# Design review: a minibinder against an HD domain-containing protein

Target, an HD domain-containing protein from a Planctomycetota bacterium: MESNQQNPQANEMANELAIELATELALNFHRGQRDADGDPYILHLMRVMLKCHSTSAKQAGLLHDILEDTSATEDDLIQAGICPNVTQSVKRLTRFAHIDYADYILALAEDPIAKEVKIADLEDNYAIGRVKYRSEHRLEDARRLERYILSHRFLSGHLQRTEYIEAMRLVGLA

Starting binder, 65 residues: RSRITREEFNEFADIFRRLAEASGGSNPRATRLIAELAAIFEAAYSSSSSHFAHPSDYDDDDDRA

The two are predicted to dock like this:
């Protein structure tokens, strides 16, 4: 990328304008949505964004559920001016209903932006201090948390691809 | 999900404050976003807080002993 890298103030403003745009989209499309604790969903998106380091990953973090959980379309992102790399990563972060979760994680792992976002997303969802205990759903919730742990270890480089595939298959049989 | 800390929210909001200042007069979008986000944060922060919360401190998580 060769645009204005020789001017740090212009580069910083361009980065901040890109984050402003992604924030406005997230606020508009997620308006009225709440997380499992009853907090506005935008607060989850902000925590994910803050865990990301690059401007592209911060944008994708704010937008990572927009195609999955709202009426927003890829065209809405393009028309708003979200750049193609970020839009592509958001698409890769979107899981359609028939897609096996392990296959979804394996595919997004090839995109460094999507990988960074998913790690941050899993960390926010896995935080033990916030995970709600639901006795009536405990087996389902335990299976979900196991998938998150395995996926986080794989994406973070602490579990090899073949080991991840086998572990996830075993969780699916349980 | 853990609650966003006041420091984390302020870091996020400072992005828009800088845009509002640097735009050569006004940036109505940044100003509106700051106001909307602040209202969302304060409503969520107040409803969940059972401990003393410091706007400038490093620790406002009421889950800690």
């Amino acid at each position: 990328m060769e645009s204005n890298q020789q001017n740090p103030q212009a580069n910083e403003m361009a980065n901040e304008l890109a984050i402003e745009l992604a924030t406005e989209l997230a606020l508009n499309f997620h308006r009225g949505q709440r997380d499992a604790d009853g907090d506005p969903y935008i607060l989850h998106l902000m925590r994910v964004m803050l865990k990301c380091h690059s401007t592209s990953a911060k944008q994708a973090g704010l937008l990572h559920d927009i195609l999955e959980d709202t009426s927003a379309t890829e065209d809405d992102l393009i028309q708003a001016g979200i750049c193609p790399n970020v839009t592509q990563s958001v698409k890769r972060l979107t899981r359609f209903a028939h897609i096996d979760y392990a296959d979804y994680i394996l595919a997004l792992a090839e995109d460094p932006i999507a990988k960074e976002v998913k790690i941050a997303d899993l960390e926010d969802n896995y935080a033990i201090g916030r995970v709600k205990y639901r006795s009536e759903h405990r087996l389902e919730d335990a299976r979900r948390l196991e998938r998150y742990i395995l996926s986080h270890r794989f994406l973070s480089g602490h579990l090899q691809r073949t080991e991840y595939i086998e572990a996830m298959r075993l969780v699916g049989l349980a | 999900r853990s609650r966003i800390t006041r420091e984390e929210f302020n870091e996020f909001a400072d992005i828009f404050r800088r845009l509002a200042e640097a735009s050569g007069g006004s940036n109505p979008r940044a100003t509106r976003l700051i106001a909307e986000l602040a209202a969302i944060f304060e409503a969520a922060y107040s409803s969940s807080s059972s401990h003393f919360a410091h706007p400038s401190d490093y620790d406002d998580d009421d889950d800690r002993a």

The site is mostly helical. On one side, the target's E12, E16, E20 and E24 form an acidic ridge, interspersed with M13, L17, I19 and T23. On the other lies a hydrophobic patch around its L43, M46, M49, L50 and L62, while target loops supply R31, D39, P40 and R130. The binder covers this surface with an N-terminal loop and two helices.

All structures and binding outcomes here are computed predictions, with no measurements behind them. Each trial mutates the running best, initially the starting binder, and is compared with it.

## Helix 1 and the acidic ridge

Trial 1 makes the mutations S2L, P in place of isoleucine at position 15 (I15P), and A22R; predicted binding is preserved. In helix 1, R22 lies against the target's M13, which alanine only grazed, and forms a salt bridge with target E16. P15 keeps isoleucine's contact with target E16 but not with I19, and in the loop L2 draws away from target R130. The pose shifts, and gains and losses may cancel. The starting binder remains the running best.

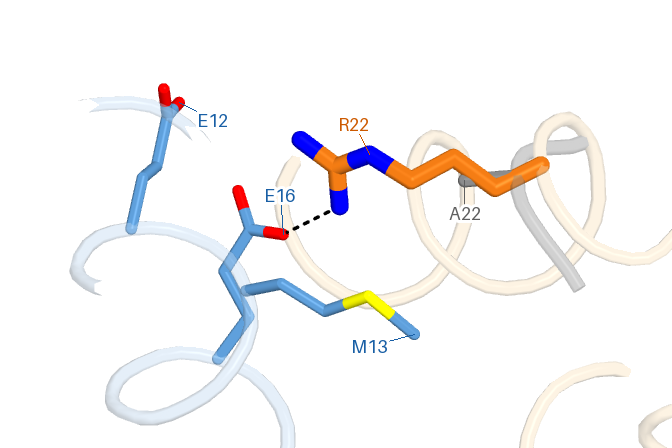
A22R beside target E12, M13 and E16, with the old side chain gray, the new one orange and target residues blue. The close-ups each come from a single predicted structure, whose polar contacts are dashed; the description keeps to bonds found in a majority of the models.

Trial 2 combines I15P, A20W and A22R. Binding-wise, this variant is predicted to be improved. R22 now pairs with both E12 and E16 of the target while resting on M13, a natural fit for a long cationic side chain. P15 again touches target E16, and in the shifted pose binder R29 gains a salt bridge to target E20. W20 makes no lasting contact. The difference from trial 1 thus comes from adding W20, keeping S2, or both. All three mutations are carried forward.

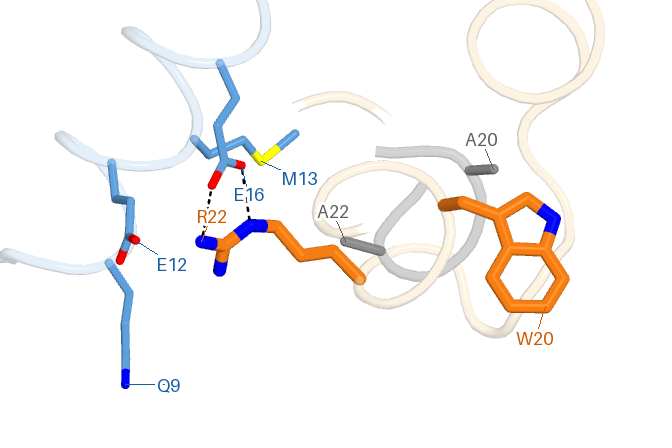
A22R and A20W, with target Q9, E12, M13 and E16.

Trial 3, with P15E, R18Q and D62K, gives a large loss in predicted affinity. The binder can no longer be placed reliably. Previously, P15 lay against target E16, R18 formed salt bridges with target E12 and E16, and D62 only brushed target R95. Removing a positive charge and adding a negative one beside the ridge plausibly does the damage, though neither change is isolated. The mutations are dropped.

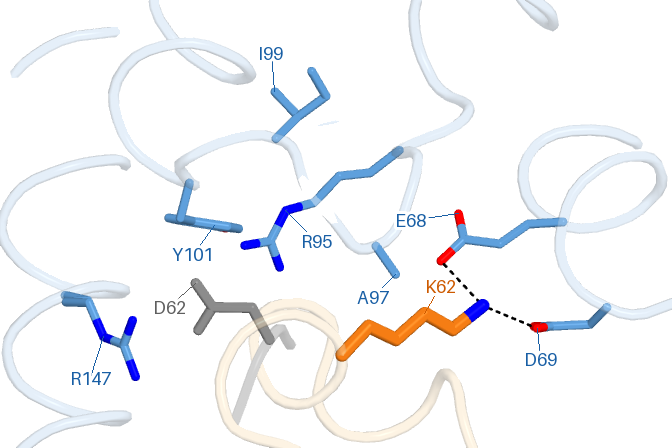
D62K, with target E68, D69, R95, A97, I99, Y101 and R147.

## The hydrophobic patch and the middle of helix 1

Trial 4 assesses I4F, F16M and D62F, and modelled binding is stronger than that of the running best. In the N-terminal loop, I4 met only the target's M46, whereas F4 spreads across L43, M46, R47 and L50. In helix 1, M16 keeps phenylalanine's contacts with target E20 and T23 and gives up I19. F62 has no stable partner. As the pose adjusts, binder F9 reaches target M46 and binder P15 reaches target I19, while binder E8 leaves target L50. This trial alone cannot divide the credit, and all three mutations are kept.

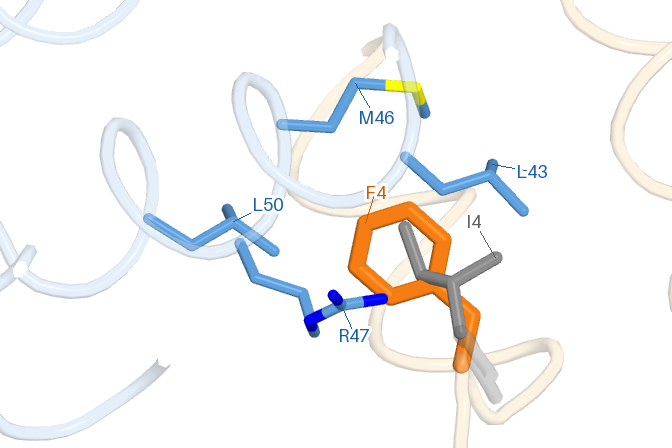
I4F, with target L43, M46, R47 and L50.

In trial 5, the R3E, F12L and A30I variant, predicted recognition of the target is far poorer, and no dependable pose emerges. Binder F12 had spanned the target's T23, M46, M49, L50 and L62, a space that leucine may underfill. R3E puts an acid where arginine paired with target D39. A30I adds bulk where the backbone of helix 2 hydrogen-bonded to target E20. Any of these could be responsible, and none is kept.

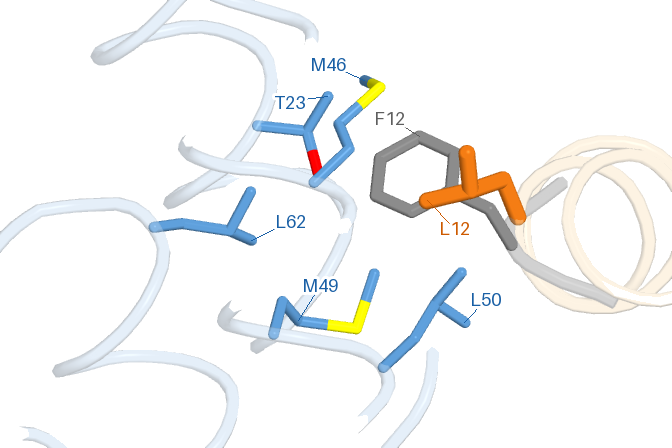
F12L, with target T23, M46, M49, L50 and L62.

Trial 6 sets M16R against the running best, and its computed binding is far inferior. The arginine forms a salt bridge with target E16 but abandons methionine's place against target E20 and T23. The binder moves, its F12 losing target L50 and L62 and its P15 losing target E16. A new charge pair apparently cannot pay for disturbed packing, even beside an acidic surface. M16 stays.

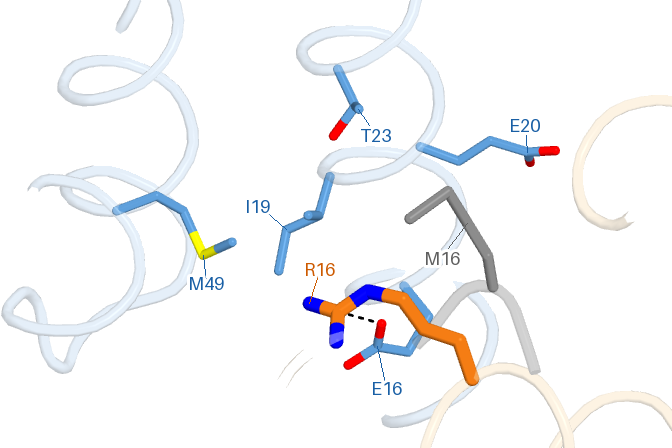
M16R, with target E16, I19, E20, T23 and M49.

Trial 7 introduces S2I, E8Y and F9Y; predicted binding is greatly diminished. Y8 leans on target R47, where E8 only skimmed L50. However, Y9 loses phenylalanine's contact with target M46, and I2 has no lasting partner. Despite new contacts elsewhere, binder F4 comes off target M46 and L50, and binder R3 loses its salt bridge to target D39. The added hydroxyl at position 9 may suit the nonpolar patch poorly, but it is not tested alone. The running best stands.

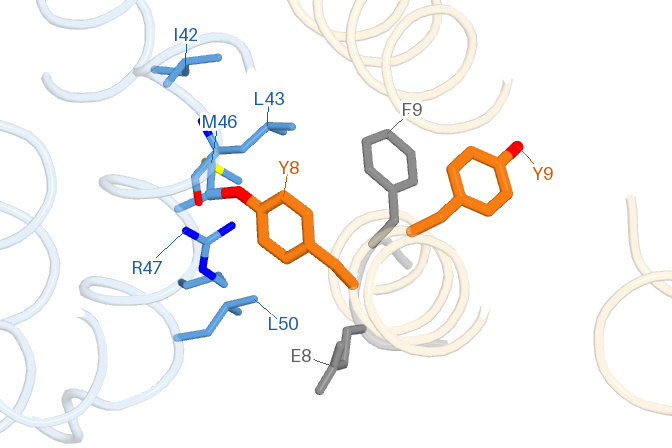
E8Y and F9Y, with target I42, L43, M46, R47 and L50.

## Both helices around target E20 and E24

Trial 8, with F9P, R22E and R29Y, shows a large loss in computed affinity and yields no trustworthy pose. R22E reverses the charge facing target E12 and E16, and R29Y removes the charge in helix 2 that paired with target E20 and E24. F9P takes a ring away from target M46 and may also distort helix 1. Each is a plausible cause, and all are discarded.

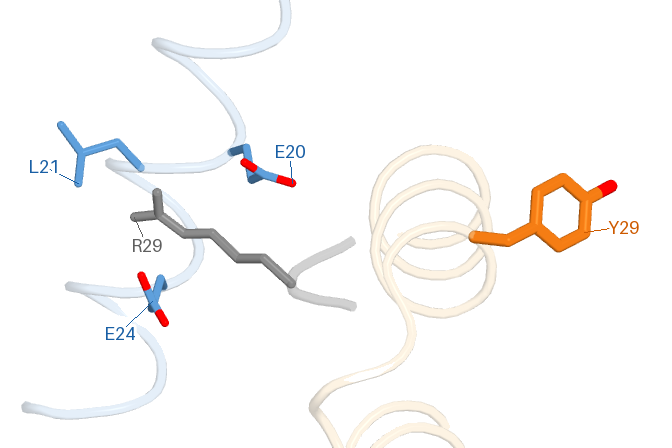
R29Y, laid onto the earlier design's pose, with target E20, L21 and E24.

Trial 9 examines S2Q, P15R and L33R, and binding is expected to be far weaker than that of the running best. The binder's placement is too uncertain to give new contacts. S2 had only a glancing contact with target R130, but P15 sat against target E16 and I19, and L33 against target E20 and E24. Glutamates have nonpolar stems as well as charged tips, so these two positions may need compact packing more than an opposite charge. Nothing is carried forward.

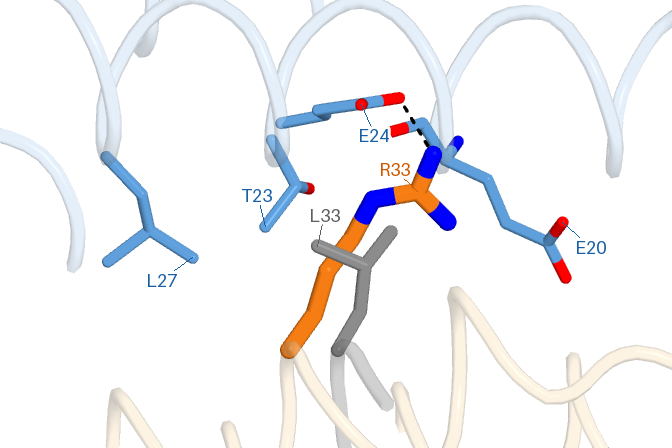
L33R, with target E20, T23, E24 and L27.

In trial 10, the M16F variant, modelled recognition of the target is far poorer. The restored phenylalanine touches target E20 and T23 just as methionine does, so the local contacts do not explain the drop. The pose shifts, however: binder F9 loses target M46, while binder E8 and I40 gain target L50 and L43, respectively. Flexible methionine may let helix 1 settle better than a rigid ring does. This single reversal supports a role for F16M in trial 4, and M16 is retained.

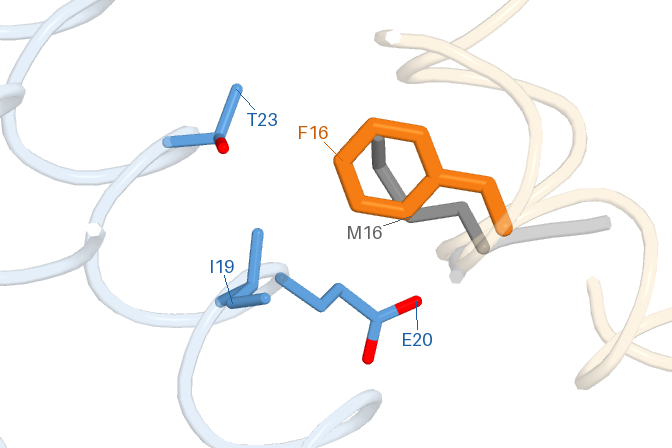
M16F, with target I19, E20 and T23.

Trial 11 compares the R3N, L19A and L33I variant with the running best and finds its predicted binding far inferior. Binder L19 covered the target's E16, L17 and E20, whereas alanine scarcely reaches E16. N3 trades the salt bridge with target D39 for contact with R130, and I33 keeps target E20 and E24 while adding L27. Binder F9 and P15 also lose contacts, suggesting that helix 1 loosens, though no single mutation can be blamed. The set is dropped.

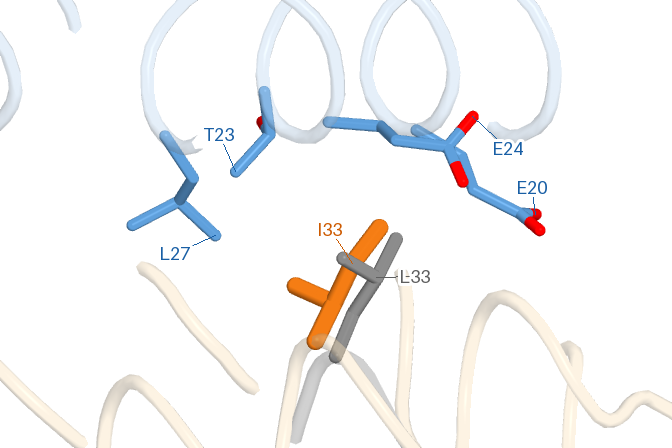
L33I, with target E20, T23, E24 and L27.

Trial 12 makes R1Q, R29K and E36W; computed binding is preserved. Q1 loses arginine's contacts with target D37 and R130. K29 keeps the salt bridge to target E24 and still touches E20, though without pairing with its charge. W36 exchanges a salt bridge to target R31 for a broader contact over L27, N28 and R31. These positions appear tolerant, unless the effects offset one another. The running best is unchanged.

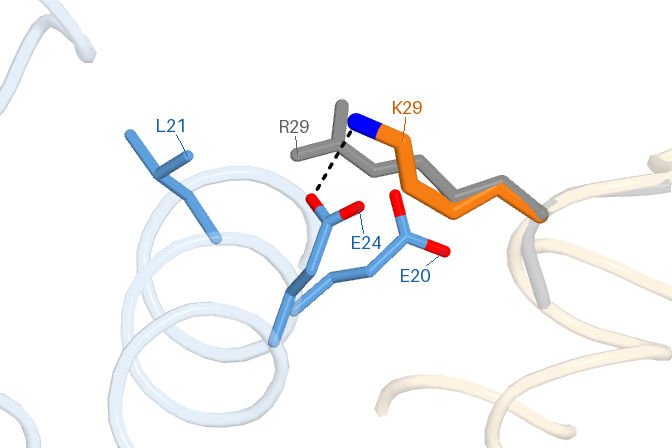
R29K, with target E20, L21 and E24.

## The N-terminal edge and helix 2

Trial 13, F4L alone, gives a gain in predicted affinity. In the binder's loop, leucine keeps contact with target M46 and R47 but gives up L43 and L50. With the change in pose, binder S2 settles against target R130, and binder R22 loses a hydrogen bond to target Q9. The smaller footprint does not itself explain the gain; leucine may simply let the loop fit more comfortably. F4L is carried forward.

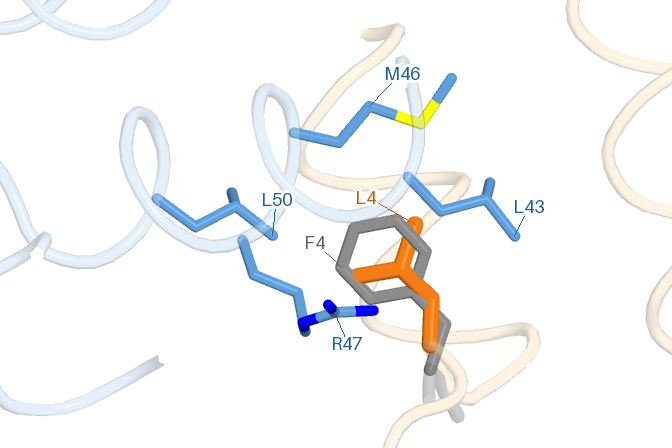
F4L, with target L43, M46, R47 and L50.

Trial 14 assesses E8Q, whose modelled binding is on par with that of the running best. Early in helix 1, glutamine rests on target L50 as glutamate does, suggesting that charge matters little here. The pose shifts and a backbone hydrogen bond between binder S2 and target R47 disappears, at no evident cost. E8 stays.

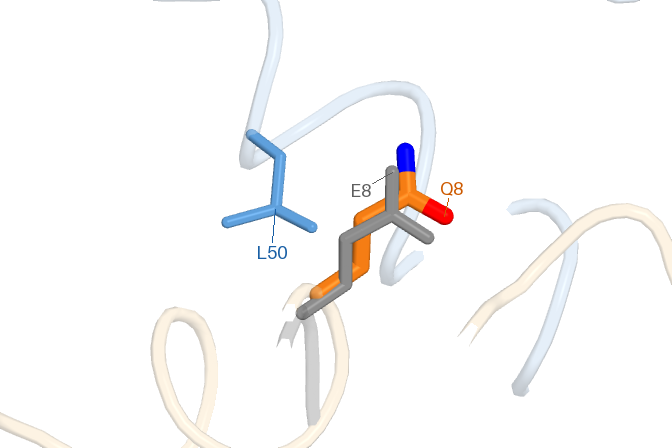
E8Q, with target L50.

In trial 15, the R29H, E36S and L37P variant, predicted recognition is far poorer, and the binder finds no reliable position. Histidine, shorter and mostly neutral, is unlikely to replace R29's salt bridges to target E20 and E24. Serine cannot supply E36's charge pairing with target R31. Proline removes a leucine that lay on target L27 and M46 and may kink helix 2. These effects cannot be separated, and the mutations are discarded.

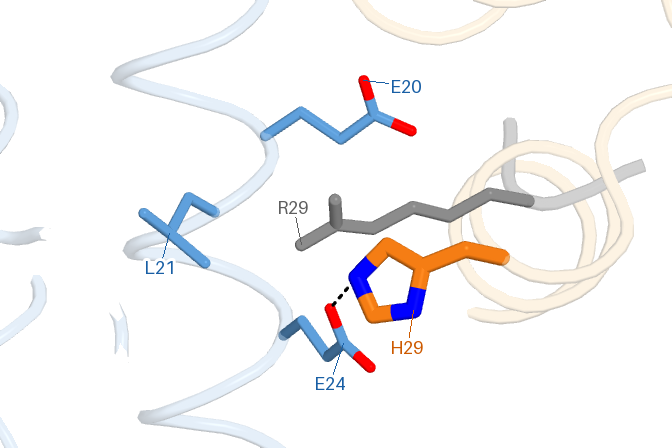
R29H, with target E20, L21 and E24.

Trial 16 sets E8Q, S46A and S49V against the running best, and computed binding is about the same. Q8 again keeps the contact with target L50. Binder positions 46 and 49, in helix 2, make no persistent contact before or after, which fits the neutral result, although binder F12 slips off target L62. The mutations are not adopted.

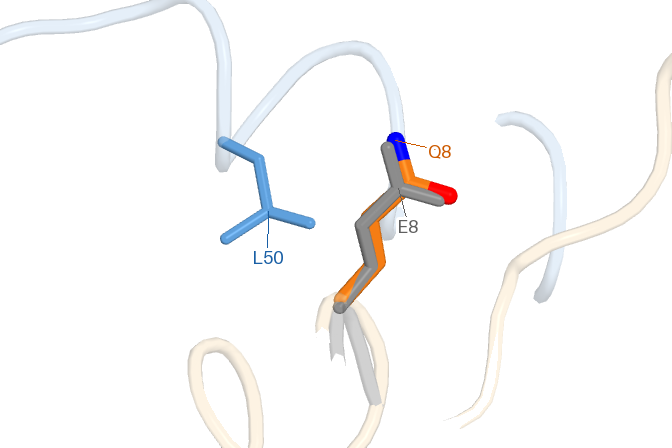
E8Q, shown beside target L50.

## What the target wants

The overall best is the design from trial 13, predicted to bind far better than the start. It carries I4L, I15P, F16M, A20W, A22R and D62F.

Final binder: RSRLTREEFNEFADPMRRLWERSGGSNPRATRLIAELAAIFEAAYSSSSSHFAHPSDYDDDFDRA

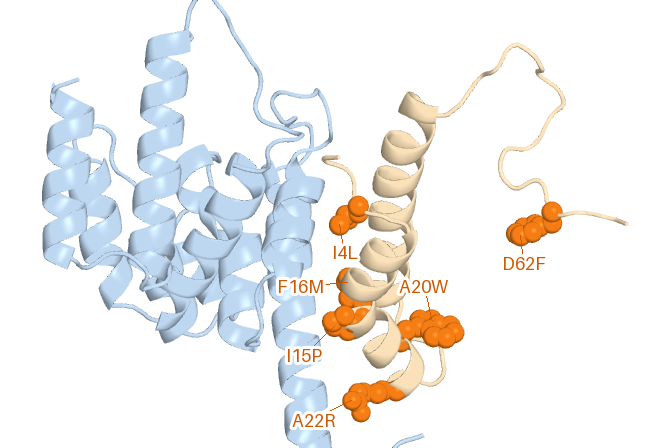
The whole final complex, with the target pale blue, the binder pale orange and side chains that differ from the start as orange spheres.

The predictions favor a nonpolar binder face on the target's patch around M46, with F12 at its center and L4, F9 and L37 around it. Toward the acidic ridge, they favor packing by the binder's P15, M16, L19 and L33. Positive charge is favored at binder position 22, facing target E12 and E16, and at position 29, facing target E20 and E24, where lysine may also serve. The clearest preferences come from single mutations: methionine over phenylalanine or arginine at 16, leucine over phenylalanine at 4, and either glutamate or glutamine at 8. The rest are inferred from contacts and grouped mutations, and the binder's W20 and F62 have no demonstrated role of their own.

The predictions disfavor variants that put acids opposite the ridge, shrink the binder's F12 or L19, or place arginine at packing positions 15, 16 or 33. Proline is accommodated at 15, but the variants carrying it at 9 or 37 fare badly. An added salt bridge or a wider contact is not enough in itself, and appears worthwhile only when the rest of the interface stays seated.